# Side chain choices in a nanobody against an M67 peptidase

The target is a bacterial peptidase of the M67 family, possibly just one domain of the full protein. The site combines a helical face, bearing both hydrophobic and charged side chains, with several neighbouring loops. All structures and effects here come from a structure prediction model, so real binding may differ.

Target sequence: MVLKISSELVAALWEHSEREHPIEACGVIAGSVSDRRPARHIPMENSAYSPTFYEFESKALLALYRELDDRDEVPVVIYHSHTSTEAYPSRTDIAYAGEPDAHYVLLSTREEIASRSEFRSFRIVNGEVSEEPVEIIGD

Starting nanobody: QVQLQESGGGLVQAGGSLRLSCAVSGIKYSSYPMYWYRQAPGKQRELVAIIIAEIIIAYADSAKGRFTISRDNTKNTVYLQMDNLKPEDTAVYYCNAPGGSQKYWGQGTQVTVSS

The predicted pose of the binder on its target:
């Protein structure tokens, strides 16, 4: 019930989200199936190219899951950014939440660039959303 | 403990159809990603289709347009509908459930497509 994540990975998610603004950024952080520690940032293209929702292109999604399986990894964090609304999952975001063991991270770039004030983590299980603390850990 | 059981394979003529089933038991959540793989003799196992949250679906190029993955959460079952079958679709088909902290594999079901 706590996301433990390095400051380096948090910065990587912000950098990706800021670079894509005003389009929603998305991607995953992979970790070993054995310990589920957030370890490897995999930014992905938002195939919707939209400031209000995100979508993975089907070939990219298949490639992602094949790569994770080949490396004995799972998507530990699944993230995307909002560009004009708060960092909270929309109804569509909840419908897309097919990884009940993952941490769903929302960032919002609606404030001035570099404020980085909205970074929130959620569990989404059977359509029910619960927010969890984010603990930034030392490497 | 998670268990997977494939069924629905068999011998079919080219152009025909089969529906594979994967019955899943012992999982906590019906929304875990579910996969279909296949392995032909002398070939590497290949990922054929993925279903995530009933609405996120992806297919390998070899399956696109001919195969349909679906799930019925009331039966804890995942399906692979295979249409317009070709001899190169001959393989053992496996379902996979890499949810939780373990990968789970089914026993496999043989599909043989004759010309």
């Amino acid at each position: 019930m706590v996301l433990k994540i390095s400051s380096e990975l948090v910065a990587a998610l912000w950098e990706h989200s800021e670079r894509e603004h005003p389009i929603e950024a998305c991607g995953v952080i992979a970790g070993s199936v054995s310990d589920r520690r957030p370890a490897r940032h995999i930014p992905m293209e938002n195939s919707a190219y939209s400031p209000t929702f995100y979508e993975f292109e089907s070939k990219a999604l298949l490639a992602l899951y094949r790569e994770l399986d080949d490396r004995d990894e799972v998507p530990v964090v699944i993230y995307h950014s909002h560009t004009s609304t708060e960092a909270y999952p929309s109804r569509t975001d909840i419908a897309y939440a097919g990884e009940p063991d993952a941490h769903y991270v929302l960032l919002s770039t609606r404030e001035e660039i570099a404020s980085r004030s909205e970074f929130r983590s959620f569990r989404i299980v059977n359509g029910e959303v619960s927010e969890e603390p984010v603990e930034i850990i030392g490497d | 403990q998670v268990q997977l059981q494939e069924s629905g394979g068999g011998l079919v003529q080219a152009g025909g159809s089969l529906r594979l089933s994967c019955a899943v038991s012992g999982i906590k959540y019906s929304s875990y990603p579910m996969y279909w793989y296949r392995q032909a003799p002398g070939k590497q196992r290949e990922l054929v289709a993925i279903i995530i949250a009933e609405i996120i679906i992806a297919y390998a190029d070899s399956a696109k347009g001919r195969f349909t993955i679906s799930r019925d959460n009331t039966k804890n079952t995942v399906y692979l509908q295979m249409d317009n079958l070709k001899p190169e679709d001959t393989a053992v088909y496996y379902c996979n459930a890499p949810g939780g902290s373990q990968k789970y594999w089914g026993q496999g079901t043989q599909v043989t497509v004759s010309s």

Numbering runs sequentially along each chain, with no antibody scheme. I label target residues as such, and all others belong to the binder. Each mutant is made from, and compared with, the best design so far, which I call the template.

## The three CDRs and their footprint

The first mutant combines I56→V in CDR2 with P98→I and Q102→T in CDR3. I56 rests against target Y96, P98 has no steady partner, and Q102 only grazes target V33. My guess, from the prediction, is that these replacements greatly strengthen binding, and all three enter the template.

V56 now meets target Y54, I98 reaches target V74, and T102 stays marginal. Nearby, S101 gains a hydrogen bond to the backbone of target V33. The new hydrophobic contact at 98 is a plausible contributor, but no replacement is tested alone.

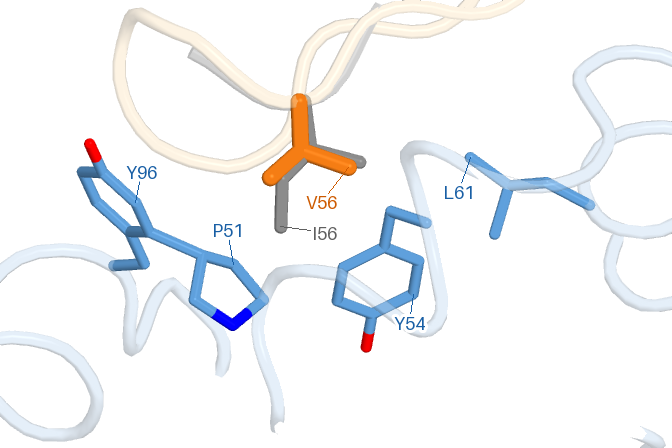
I56→V near target Y54, L61 and Y96, with the old side chain gray, the new one orange and target residues blue. In every panel, a dashed line is a polar contact in that particular model; a bond that most other predictions lack is treated as absent in the text.

Next come P33→R, I52→L and Y59→N. In CDR1, P33 lies against target G98 and E99. In CDR2, I52 contacts target Y54, L61, Y65 and G98, while Y59 skims target S58 and L62. In terms of predicted binding, this set makes the binder far inferior to the template.

R33 forms a salt bridge with target E99, but L52 keeps only target Y65 and G98, and N59 remains peripheral. Y32, I98 and G100 also lose contacts. Apparently the added charge pair cannot make up for a looser overall fit.

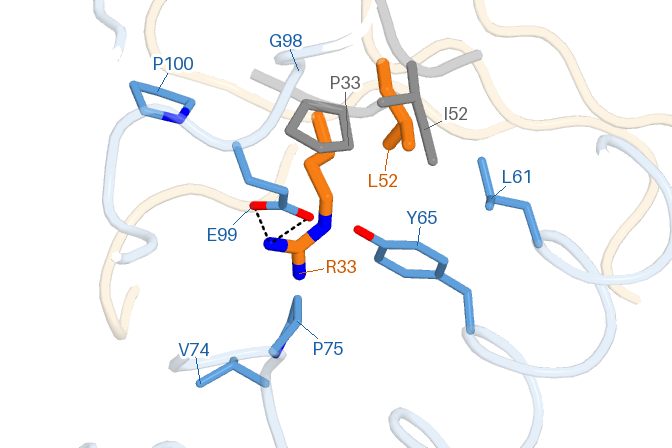
I52→L and P33→R with target L61, Y65, G98 and E99.

P33→S is paired with K103→S. The proline touches target G98 and E99, while K103 in CDR3 forms salt bridges with target D69 and D72 and a hydrogen bond to the former's backbone. Predicted binding by this mutant trails far behind the template's.

The model finds no reliable placement, so there are no new contacts to read. Losing either the rigid proline or a positive charge beside two carboxylates could be responsible.

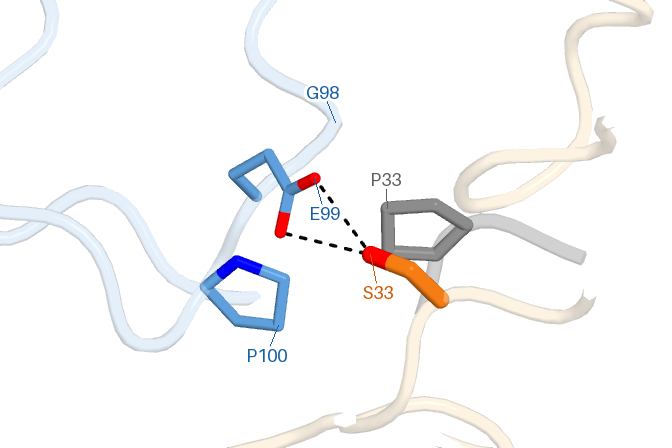
P33→S beside target G98, E99 and P100.

Now take S31→A in CDR1 and A53→T in CDR2. S31 hydrogen-bonds to target N126, and A53 sits against target Y96. Under these replacements, binding is predicted to be better, and both are carried forward.

Both new residues make only glancing contacts, although A58 regains a contact with target L62. That does not really explain the gain, but it suggests the serine's hydrogen bond is dispensable.

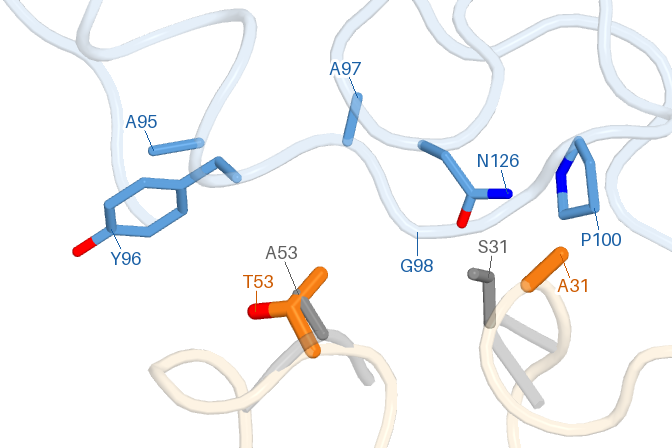
A53→T and S31→A with target Y96, G98, P100 and N126.

## The helical face and the loops beside CDR3

I50→T comes with G100→P. I50 in CDR2 covers target L62 and Y65, while G100 in CDR3 uses its backbone to hydrogen-bond with target R36 and D101. I expect this pair to weaken binding sharply, so the template stands.

T50 hardly reaches target L62, and I52 loses target L61. P100 keeps the bond to target R36 but merely leans on target D101. Threonine offers less hydrophobic surface and proline has no backbone NH to donate, so either could hurt.

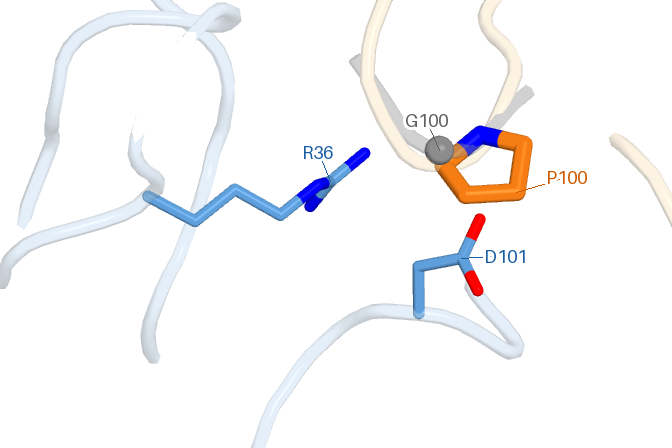
G100→P with target R36 and D101.

Within CDR3, the next mutant carries I98→F and G99→T. I98 touches target V74, and G99 brushes target D101. Judging by the model, the pair presumably makes the binder inferior to the template.

F98 spans target V33 and V74, and T99 adds little. Meanwhile S101 loses target S34 and K103 loses its salt bridge to target D72. The extra bulk may displace the rest of the loop.

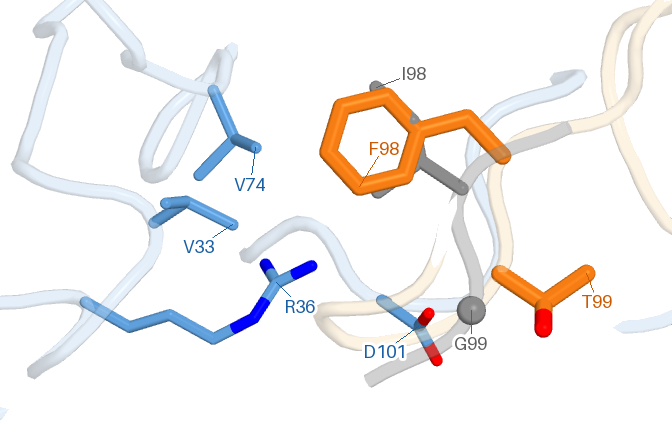
I98→F and G99→T among target V33, R36, V74 and D101.

T53→Y and G100→Y introduce two aromatic rings. T53 lies lightly along target residues A95 to G98, and G100 bonds to target R36 and D101. Computed binding falls far short of the template's.

No dependable pose emerges. Crowding is a reasonable suspicion, though I cannot assign it to either tyrosine.

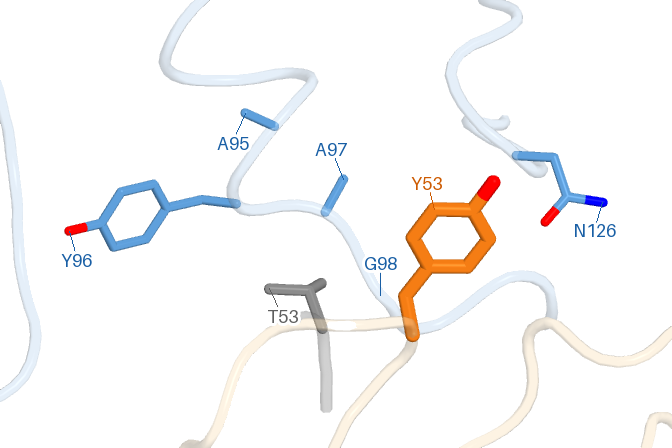
T53→Y, laid onto the template's pose, near target A95, Y96, A97 and G98.

I57→K and G100→E add two charges. I57 in CDR2 only grazes target S58, while G100 has its backbone bonds to target R36 and D101. With this pair, modelled binding is essentially unaffected, and neither replacement is kept.

K57 stays marginal. E100 retains the bond to target R36 but puts a negative charge near target D101, while Y29 gains contacts with target P100 and D101. Gains and losses may simply cancel.

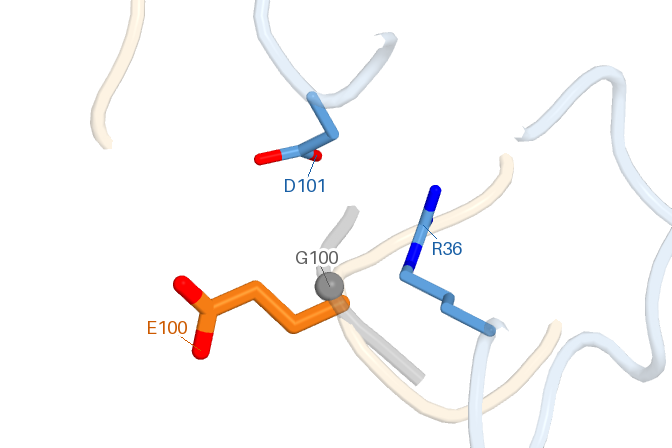
G100→E beside target R36 and D101.

Then there is M34→Y in CDR1 with S101→T in CDR3. M34 has no lasting target contact, and S101 touches target S34. My reading of the prediction is that the pair strengthens binding, so both join the template.

T101 now contacts target V33, S34 and R36, plausibly helped by its extra methyl group. Y34 still has no steady partner, but it could influence the shape of CDR1, so the credit cannot be divided.

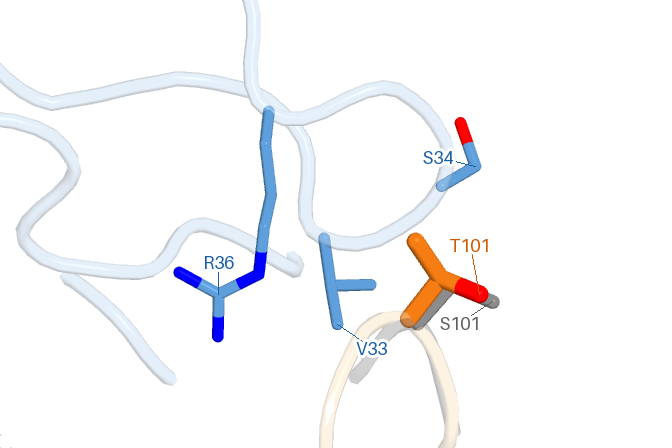
S101→T with target V33, S34 and R36.

## CDR1 and the middle of CDR3

Y35→D and G100→L replace a CDR1 ring lying against target Y65 and the glycine bonded to target R36 and D101. As far as predicted binding goes, they leave the binder far inferior to the template.

D35 makes no steady contact, L100 loses both backbone bonds, and the salt bridge from framework R45 to target D69 disappears. Damage to two separate parts of the interface probably explains the size of the drop.

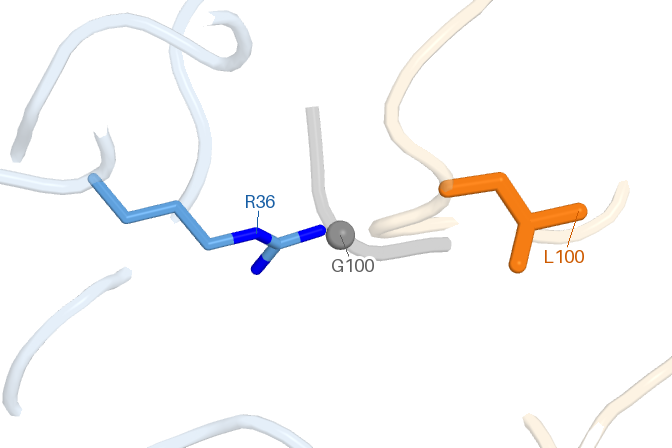
G100→L near target R36, with the template laid onto the mutant's pose.

S30→P accompanies G100→R. S30 in CDR1 just reaches target N126, and G100 again starts bonded to target R36 and D101. This mutant's predicted binding lags far behind the template's.

P30 settles against target N126. R100 forms a salt bridge with target D101 but also approaches the positive target R123, and T101 loses target V33 and S34. Repulsion and a shifted loop may outweigh the new ion pair.

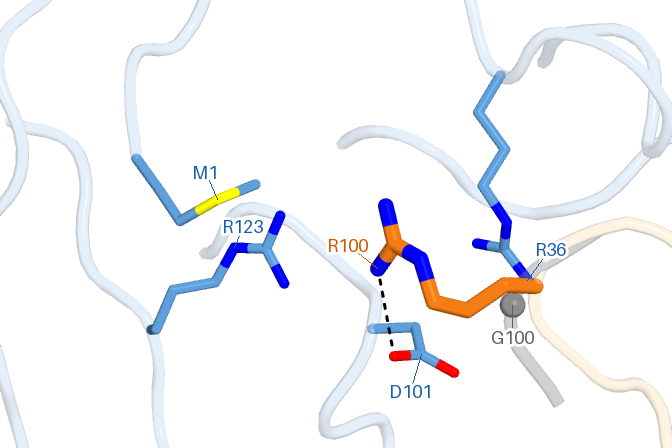
G100→R among target R36, D101 and R123.

A related mutant has K28→D, S30→P and G100→E. Both CDR1 residues skim target N126, and G100 has the same partners as before. Under these replacements, expected binding is about the same, and the template stays.

D28 hydrogen-bonds to target N126, and E100 keeps both backbone bonds despite the like charge on target D101. This points to arginine as the likelier problem in the previous mutant, although position 28 differs too. T101 loses the same contacts here, so that loss alone seems insufficient to explain the earlier drop.

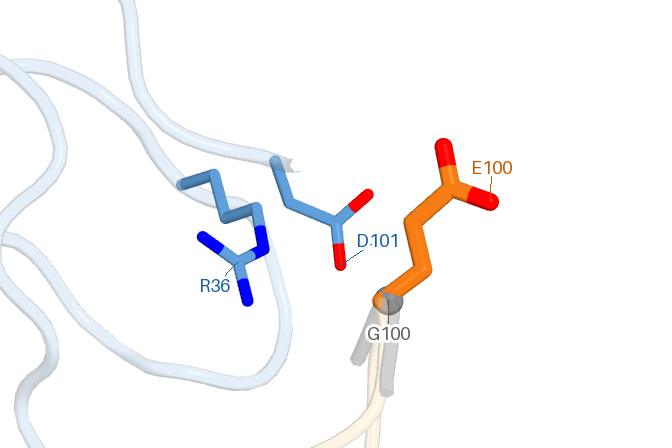
G100→E with target R36 and D101.

K28→D and G100→E also appear with S30 left in place, starting from the same light touch on target N126 and bonds to target R36 and D101. My expectation is that they leave binding roughly unchanged, and they are not adopted.

D28 again bonds to target N126, perhaps offsetting contacts lost by I98 and T101. Since the result is similar with or without S30→P, that replacement looks neutral in this setting.

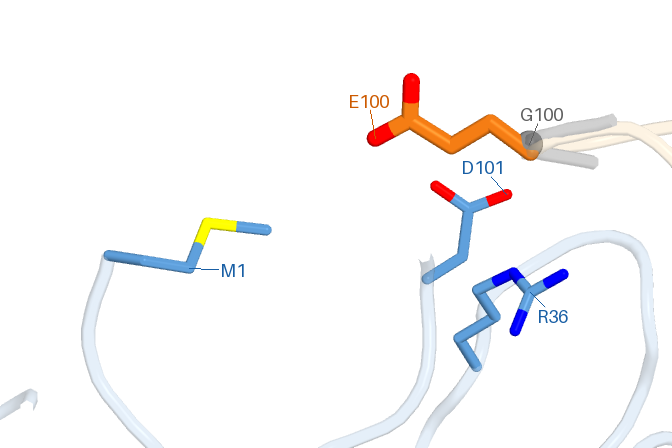
G100→E near target M1, R36 and D101.

## CDR2 against target L61 and Y65

I52→N and A58→M both fall in CDR2. I52 contacts target L61, Y65 and G98, while A58 sits against target S58, L61 and L62. In terms of modelled binding, the pair makes the binder far inferior to the template.

N52 hydrogen-bonds to target Y65 but gives up target L61. M58 touches target L61 and Y65, and P33 comes away from target G98 and E99. A polar amide may suit this hydrophobic patch poorly, and the longer methionine may push the surfaces apart.

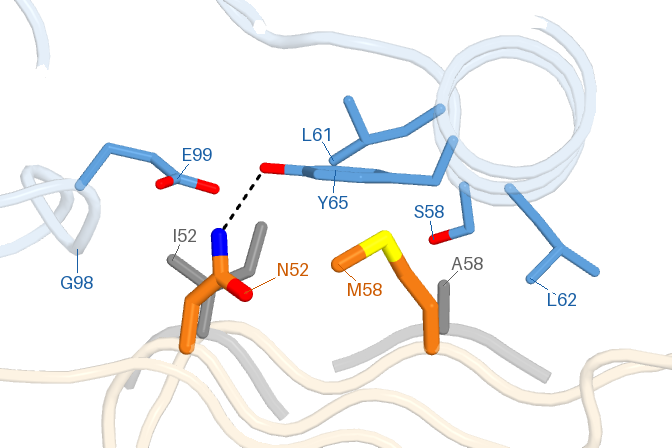
A58→M and I52→N with target S58, L61, L62, Y65 and G98.

I50→Y, I52→L and T53→I alter the same region. The two isoleucines together cover target L61, L62, Y65 and G98, while T53 brushes the stretch around target Y96. Predicted binding by this mutant is far below the template's.

The model cannot place it with confidence. All three new side chains have ample hydrophobic surface, so I suspect their shape is the trouble.

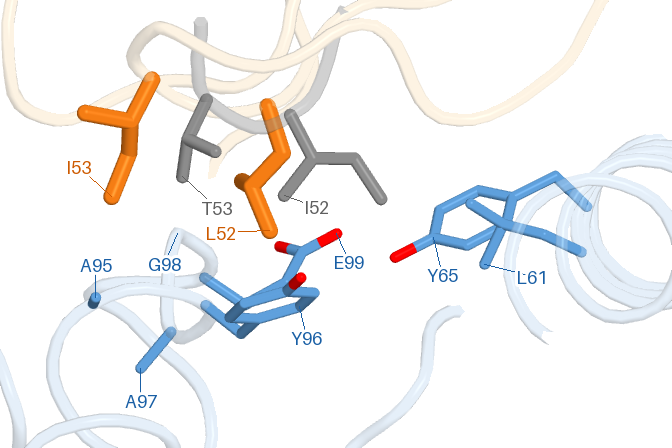
T53→I and I52→L, laid onto the template's pose, near target L61, Y65 and Y96.

Another combination is S30→T, I52→L and G100→Y. S30 grazes target N126, I52 meets target L61, Y65 and G98, and G100 bonds to target R36 and D101. Under these replacements, predicted binding is worse, so none is kept.

T30 gains hydrogen bonding to target N126, but L52 and P33 both lose target G98. Y100 lies against target R36 and D101 while bonding only to the former. Leucine again covers less than isoleucine, which may contribute. Since tyrosine at 100 allows a pose here, it probably does not account for the double tyrosine result by itself.

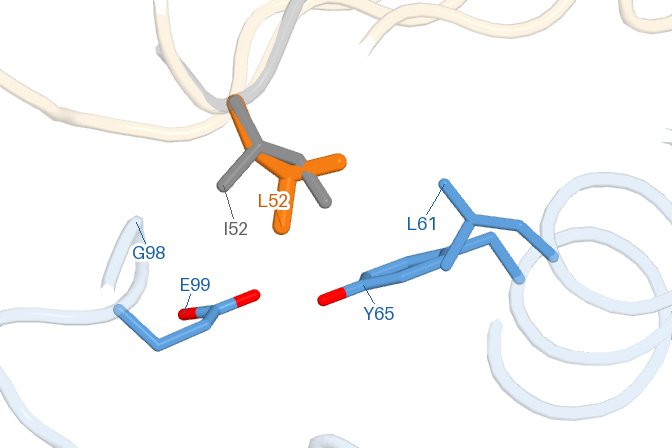
I52→L with target L61, Y65, G98 and E99.

## The interface as a whole

The best design carries S31→A, M34→Y, A53→T, I56→V, P98→I, S101→T and Q102→T, and is predicted to bind far better than the starting nanobody, with a confidently modelled interface.

Its sequence: QVQLQESGGGLVQAGGSLRLSCAVSGIKYSAYPYYWYRQAPGKQRELVAIIITEIVIAYADSAKGRFTISRDNTKNTVYLQMDNLKPEDTAVYYCNAIGGTTKYWGQGTQVTVSS

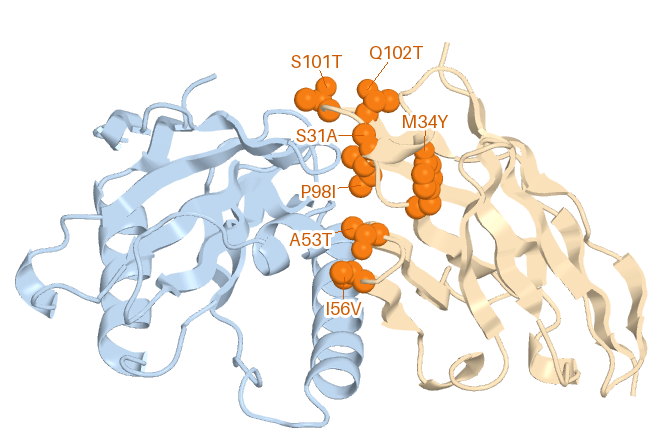
The whole final complex, with the target pale blue, the binder pale orange and side chains that differ from the start as orange spheres.

The predictions favor a close-fitting hydrophobic surface over target L61, L62 and Y65: an aromatic ring at 35, leucine at 47, isoleucines at 50 and 52, and a small residue at 58. Beside it, I55 and V56 cover target Y96, while A31, Y32 and P33 follow the target loop from G98 to D101. The acidic edge suits donors and positive charges, with Y37, R45 and K103 meeting target D69, and K103 also reaching target D72.

In CDR3, they favor isoleucine at 98 against target V74, threonine at 101, and a backbone at 100 able to bond with target R36 and D101. Glycine serves there, and glutamate is tolerated in the combinations tried.

They argue against polar or reshaped side chains in the hydrophobic centre, removing K103's charge, arginine at 100, and further bulk at 53, 98 or 99, though each warning rests on combined replacements. An extra salt bridge or hydrogen bond brings no predicted gain in the mutants that loosen the surrounding packing.